# A nanobody against a Brevibacterium Ig domain-containing protein

The target, from a bacterial Ig domain-containing protein of Brevibacterium: MRRSAVLVSHPILTHRAEAASKSCKVSMSNSKPRQYSNTTVKVSKVGSKAKVTTTAHYKTTKTKKSATASTKGTANLNYYISGATPGKKVKVTVTAKKGKTSWSCSTSFTPKRK

The starting nanobody: QVQLVETGGGSVQAGDSLTLSCAASERLDDFLHIGWYRQVPGKEREPVAALLVAFDDPNYADSVEGRFTISRDNAKNTMYLRMSSLKPEDTAVYYCAASDTGPRREDYAYWGQGTQVTVSS

The site combines a lysine-rich strand surface on the target, including Lys62, Lys91, Thr93, Thr95, Lys97 and Ser102 to Ser106, with its loop from Arg16 to Ser23. Numbering runs sequentially along each chain, with no antibody scheme, and all changes are in the binder. Every structure and effect described here is computed, not measured.

## The strand face and the neighbouring loop

The first design makes H33N and A54E. In CDR1, His33 hydrogen-bonds to target Ser104; in CDR2, Ala54 grazes target Thr95. Predicted binding goes down, so the starting design remains the running best. Asn33 keeps the hydrogen bond, and Glu54 bonds to Thr95 and forms a salt bridge with target Lys64. However, binder Phe55 loses its packing against target Ala96 and Ser102, which may cost more than the new polar contacts return.

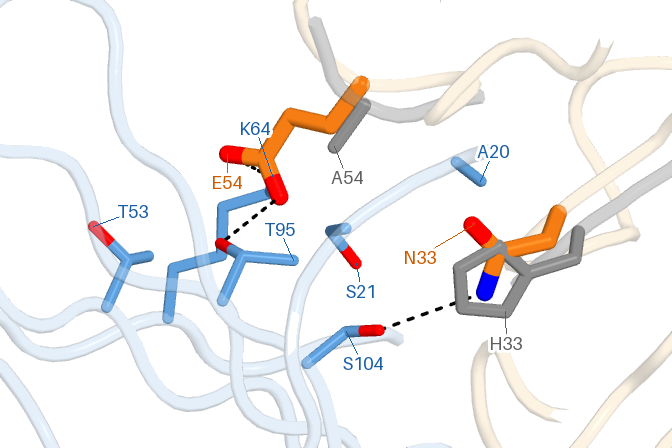
H33N and A54E near target Lys64, Thr95 and Ser104, with old side chains gray, new ones orange and target residues blue. Throughout, dashed lines are the polar contacts of just the one model drawn; the text follows the consensus of the predictions, so the two can differ.

Next come N59G in CDR2 and R104L in CDR3. Asn59 rests on target Ala20, while Arg104 only brushes target Ser23. The pair is likely an improvement and becomes the running best. Neither new residue makes much contact, and binder Pro103 loses its packing on target Lys22, so the contacts do not explain the gain. Making room beside the loop, or shedding a positive charge near a basic target, could each help.

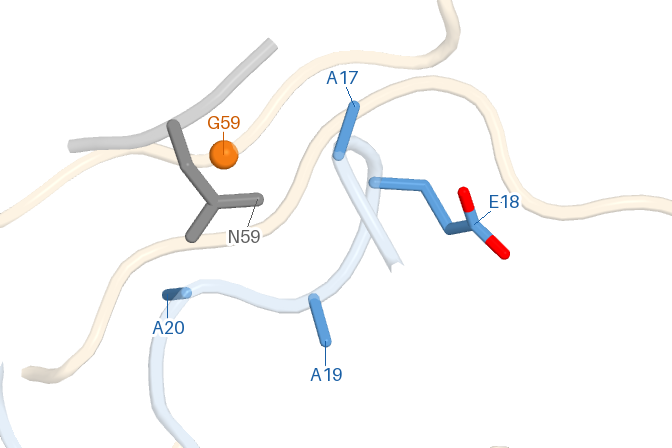
N59G beside target Glu18, Ala19 and Ala20.

A50H and F55N both alter CDR2, where Ala50 lightly touches target Glu18 and Ala20, and Phe55 lies against target Thr95, Lys97 and Ser102. This binder should bind far less avidly than the running best. The model cannot place it reliably. Asparagine offers little of the ring's broad nonpolar surface, and histidine may crowd the loop.

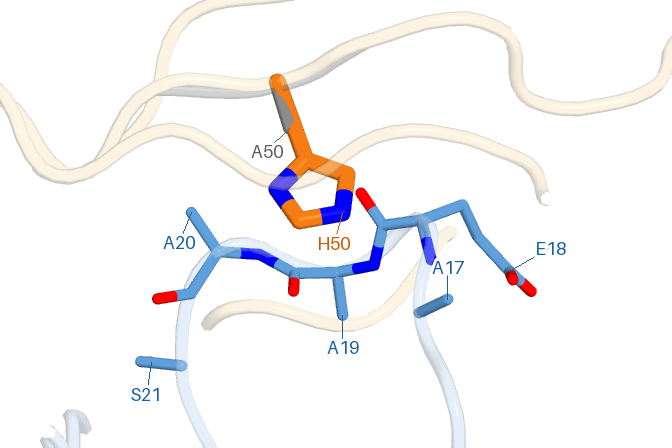
A50H near target Glu18 and Ala20, overlaid on the earlier design's pose.

The following design carries L52A and L104Y. Leu52 in CDR2 skims target Ala20, Ser21, Thr95, Ser102 and Ser104, and Leu104 skims target Ser23. With the running best as the baseline, predicted affinity rises, and both changes are carried forward. Tyr104 lies against target Arg16, Ala19, Lys22 and Ser23 and hydrogen-bonds to the Ser23 backbone. Binder Pro103 regains Lys22, though binder Leu32 loses its packing on target Ser104. An aromatic ring suits the long stems of arginine and lysine, making tyrosine a plausible source of the gain, but the lightly engaged Ala52 may contribute too.

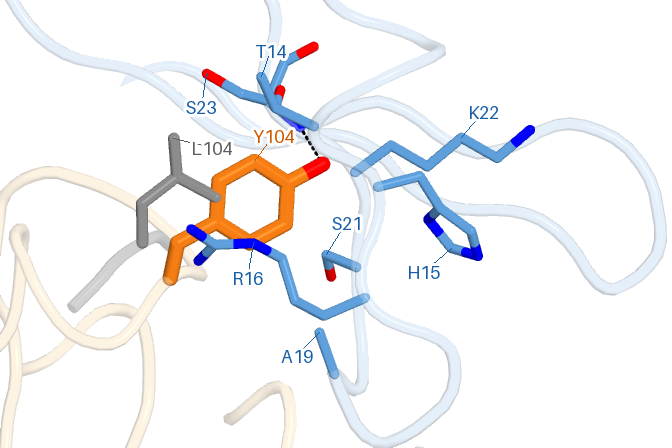
L104Y among target Arg16, Ala19, Lys22 and Ser23.

G59N and Y104D restore the original asparagine where Gly59 skirts target Glu18 to Ala20, and put an acid in place of the tyrosine on the target loop. Predicted binding falls sharply. No dependable complex emerges. Aspartate complements the loop's charge, but is probably too short to cover the surface the ring does.

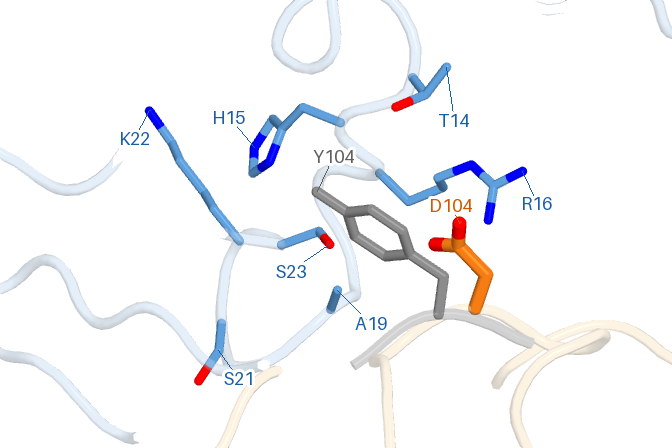
Y104D near target Arg16, Lys22 and Ser23, overlaid on the earlier design's pose.

## CDR2 and the contacts on either side

F55M and P58Y replace Phe55, now spread over target Thr95, Ala96, Lys97 and Ser102, and Pro58, which grazes target Ala20. The pair is likely a major setback. Its binding mode is uncertain. Methionine is nonpolar but lacks a flat, rigid face, and losing proline may loosen CDR2.

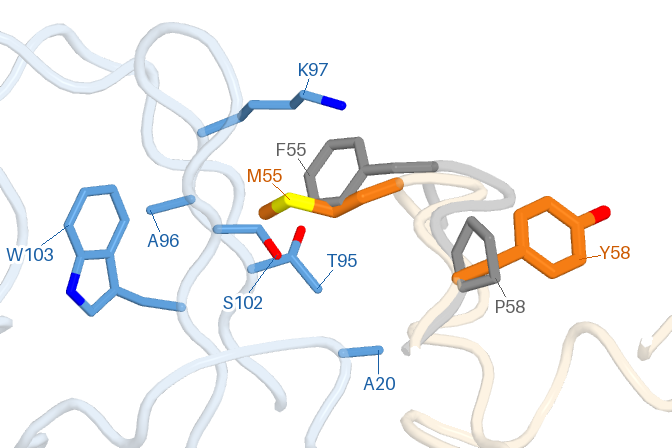
F55M and P58Y near target Ala20, Thr95 and Lys97, overlaid on the earlier design's pose.

In the design with L32I and D57G, the outgoing Leu32 sits against target Thr93, and Asp57 forms a salt bridge with target Lys97. This binder should hold the target much less avidly than the running best. Ile32 still meets Thr93, and binder His33 adds contacts with target Ala20 and Ser21, but Gly57 merely brushes Ala20. The missing salt bridge is the likeliest cost, although the changes are not tested separately.

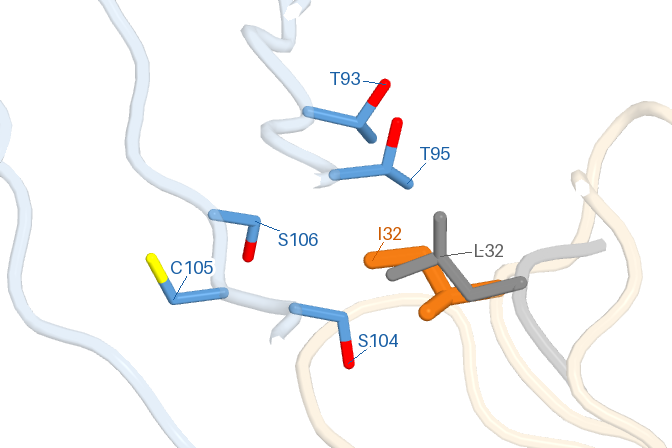
L32I near target Thr93, Thr95 and Ser104.

R27K and T101A act on CDR1 and CDR3. Arg27 sits near the like charge of target Lys62, and Thr101 hydrogen-bonds to target Ser106, including a backbone-to-backbone bond. Computed affinity drops far below the baseline. Lys27 makes no stable contact, and Ala101 loses the Ser106 bonds, although binder His33 gains one to target Ser21. Alanine has the same backbone groups, so threonine's branched side chain may be what holds them in register.

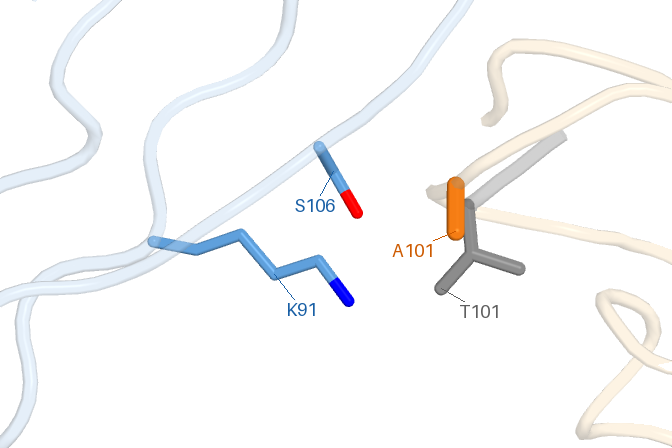
T101A beside target Lys91 and Ser106.

D57K and Y104I reverse the charge facing target Lys97 and replace the ring lying along target Arg16 to Ser23. The predicted direction is steeply downward. The model finds no convincing arrangement. Lysine facing lysine should repel, and isoleucine cannot reproduce tyrosine's flat face or hydroxyl. Since leucine served at 104 earlier, the charge reversal may matter more.

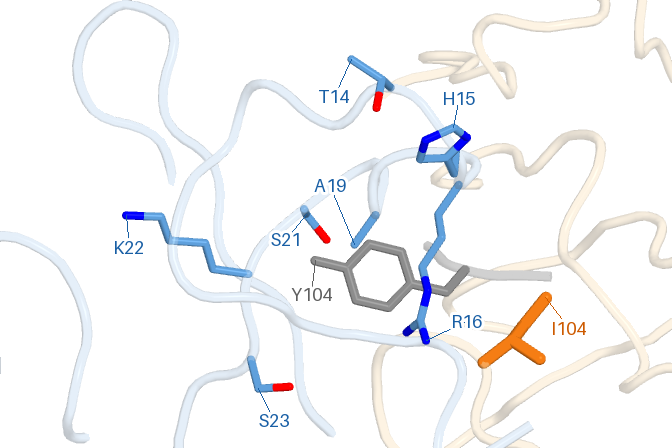
Y104I near target Arg16, Ala19, Lys22 and Ser23.

A52G and G59N change two light contacts: Ala52 with target Ala20, Ser21 and Ser102, and Gly59 with target Glu18 to Ala20. This is likely a large step back. No pose is trustworthy, and such faint contacts hardly explain why. Glycine may make CDR2 too flexible, or asparagine may fit poorly in the updated interface.

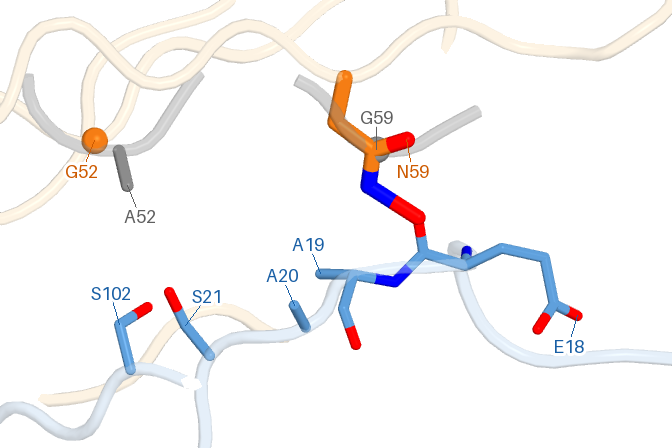
G59N and A52G near target Glu18 to Ser21 and Ser102.

## CDR3 and the target's basic residues

T101D and Y104D put acids in place of Thr101, bonded to target Ser106, and Tyr104, resting on the target loop. The binder is expected to bind far less avidly than the running best. It has no well-defined placement. Added negative charge apparently cannot substitute for specific hydrogen bonds and packing, even on a basic target.

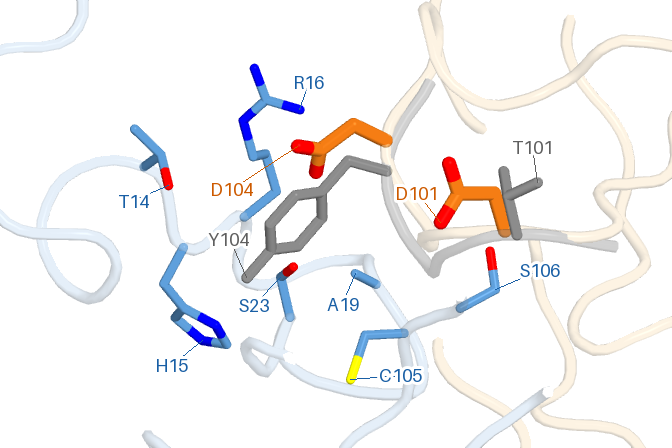
Y104D and T101D near target Arg16, Ser23 and Ser106, overlaid on the earlier design's pose.

D30Y and D57G remove the acids paired with target Lys62 and Lys97, respectively. Against the running best, they lower predicted affinity greatly. The complex is left undefined. Neither tyrosine nor glycine can form a salt bridge, so the binder probably loses anchors in both CDR1 and CDR2.

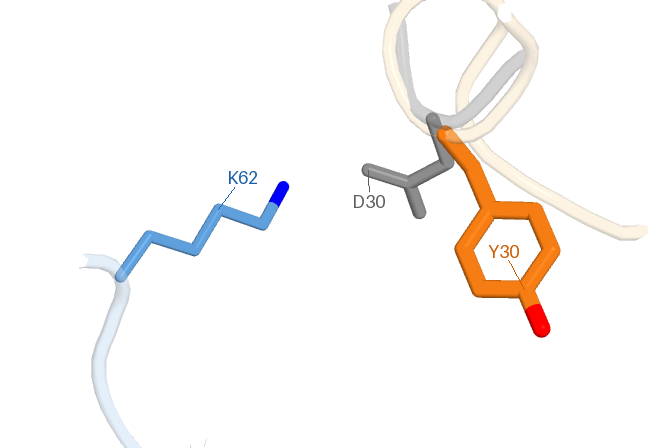
D30Y beside target Lys62, overlaid on the earlier design's pose.

L51Y and G102W introduce large rings where Leu51 grazes target Ala20 and Gly102 grazes target Ser104. Predicted binding heads sharply down. The model settles on no reliable fit. Light contact need not mean spare room: tryptophan may crowd the strand or distort CDR3, and tyrosine may disturb the base of CDR2.

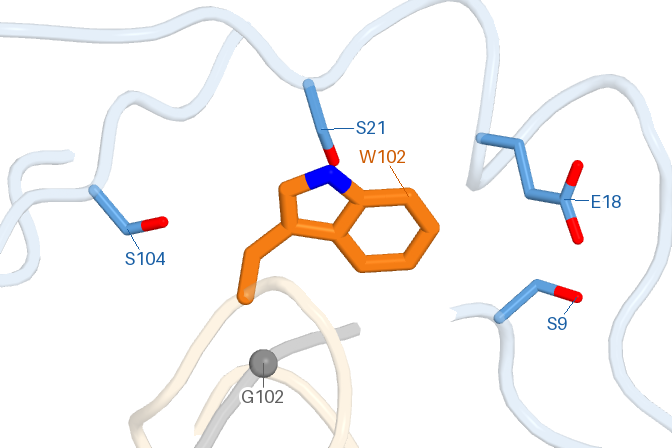
G102W near target Glu18, Ser21 and Ser104.

F55L and D57Y alter both residues that engage target Lys97, the ring that also covers Thr95, Ala96 and Ser102, and the acid that pairs with the lysine. They are likely a serious setback. Leu55 keeps only Thr95, and Tyr57 just reaches target Ala20 and Lys100. Binder Asp30 gains a hydrogen bond to target Lys91 and Leu32 meets target Ser104 and Cys105, but Thr101 loses a bond to target Ser106. The binder seems to shift once its hold around Lys97 is gone.

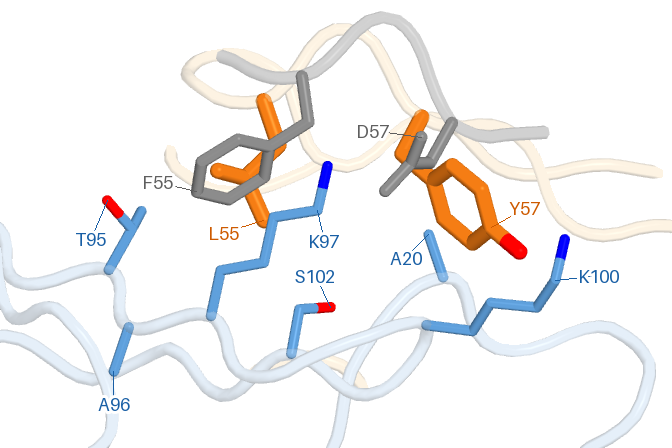
F55L and D57Y near target Thr95, Lys97 and Lys100.

A54S and P103N put polar side chains where Ala54 now sits against target Thr95 and Pro103 against target Ser21 to Ser23. This binder should be much less avid than the running best. Its position on the target is unresolved. Proline probably supplies both a packing surface and a fixed bend in CDR3, which asparagine would not preserve.

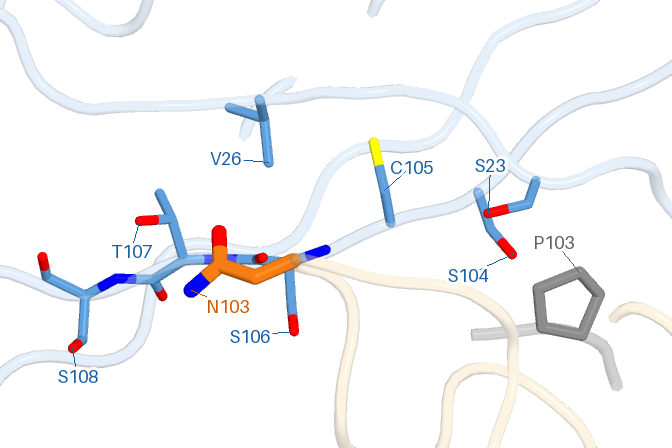
P103N near target Ser23 and Ser104 to Ser106, overlaid on the earlier design's pose.

G59N returns, beside target Glu18 to Ala20, this time with D100N at the aspartate that pairs with target Lys91. Computed affinity falls well below that of the running best. No credible complex forms. Asn100 keeps the shape but loses the charge, suggesting that the salt bridge matters, though G59N also appears in other designs with large predicted losses.

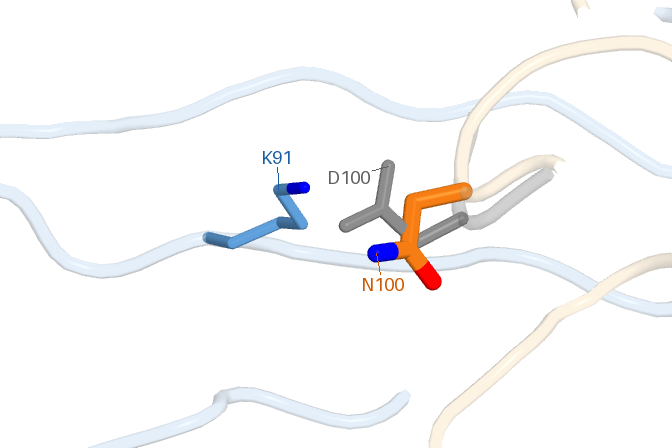
D100N beside target Lys91, overlaid on the earlier design's pose.

## Rings and small residues across the interface

F55Y and Y104H keep rings at both positions, one over target Thr95 to Lys97 and Ser102, the other on the target loop. The predicted trend is strongly downward. The model cannot dock this design with any certainty. The added hydroxyl at 55 may not fit, or the smaller, more polar histidine may cover the loop poorly.

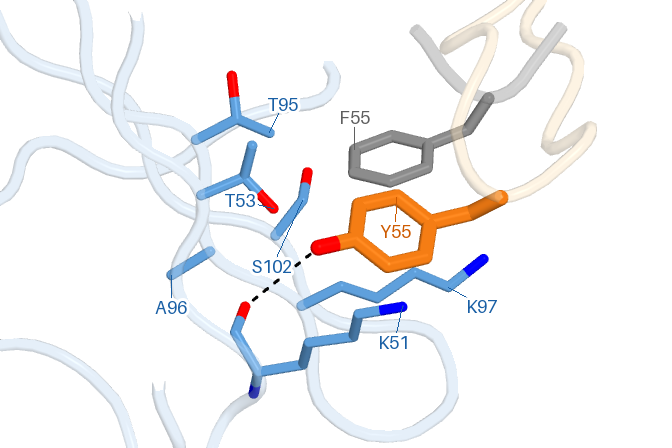
F55Y near target Thr95, Ala96, Lys97 and Ser102.

L32S and A52Y shrink the leucine touching target Thr93 and enlarge the alanine near target Ala20, Ser21 and Ser102. Together they are likely a substantial loss. The geometry remains unsettled. Serine gives up nonpolar contact, while tyrosine may be too bulky for a space that has accommodated alanine and leucine.

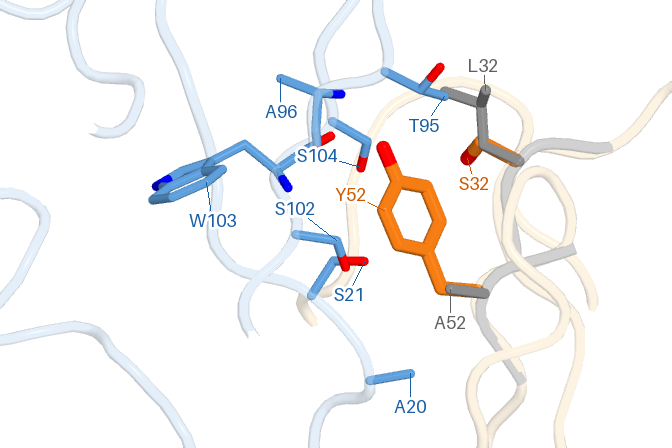
A52Y and L32S near target Ala20, Ser21 and Ser102, overlaid on the earlier design's pose.

A54Y and P103G replace the alanine against target Thr95 and the proline against target Ser21 to Ser23. The result should bind far more weakly than the running best. Again there is no reliable pose. Glycine removes proline's surface and rigidity, and a tyrosine at 54 could displace the neighbouring Phe55.

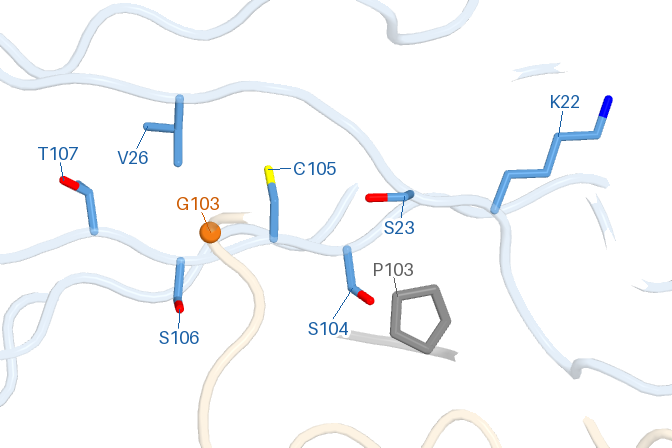
P103G near target Lys22, Ser23 and Ser104, overlaid on the earlier design's pose.

## What the target wants

The best design overall carries L52A, N59G and R104Y: QVQLVETGGGSVQAGDSLTLSCAASERLDDFLHIGWYRQVPGKEREPVAALAVAFDDPGYADSVEGRFTISRDNAKNTMYLRMSSLKPEDTAVYYCAASDTGPYREDYAYWGQGTQVTVSS

It is predicted to bind far better than the start, with a confidently modelled interface.

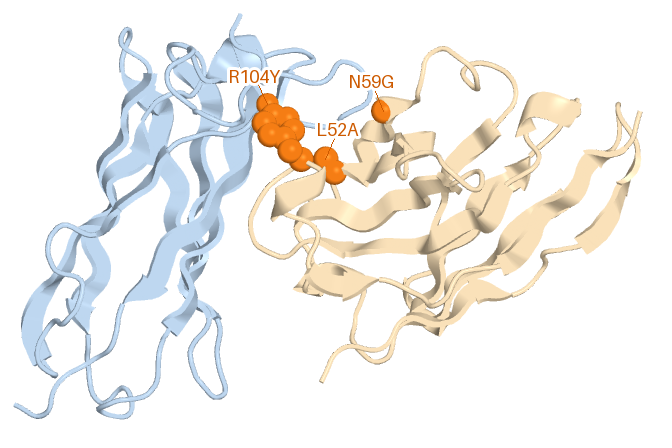
The final complex, with the target pale blue, the binder pale orange and side chains that differ from the start as orange spheres.

Because changes come in pairs, individual preferences remain inferences. The predictions favor acids placed to meet particular lysines: binder Asp30, Asp57 and Asp100 opposite target Lys62, Lys91 and Lys97, with Asp57 taking Lys97 and Asp100 taking Lys91. They favor phenylalanine at binder 55, over target Thr95 to Lys97 and Ser102, and tyrosine at binder 104, along the Arg16 to Ser23 loop.

Between these, binder Leu32 supplies nonpolar contact with target Thr93, His33 bonds to target Ser104, Thr101 pairs with the backbone of target Ser106, and Pro103 fits against the loop. Small residues suit the remaining close approaches, with alanine at binder 50, 52 and 54 and glycine at 59 and 102.

The predictions argue against removing or reversing the paired charges, trading either aromatic ring for an acid or even a close relative, loosening CDR3, and forcing bulk into positions simply because they make little contact.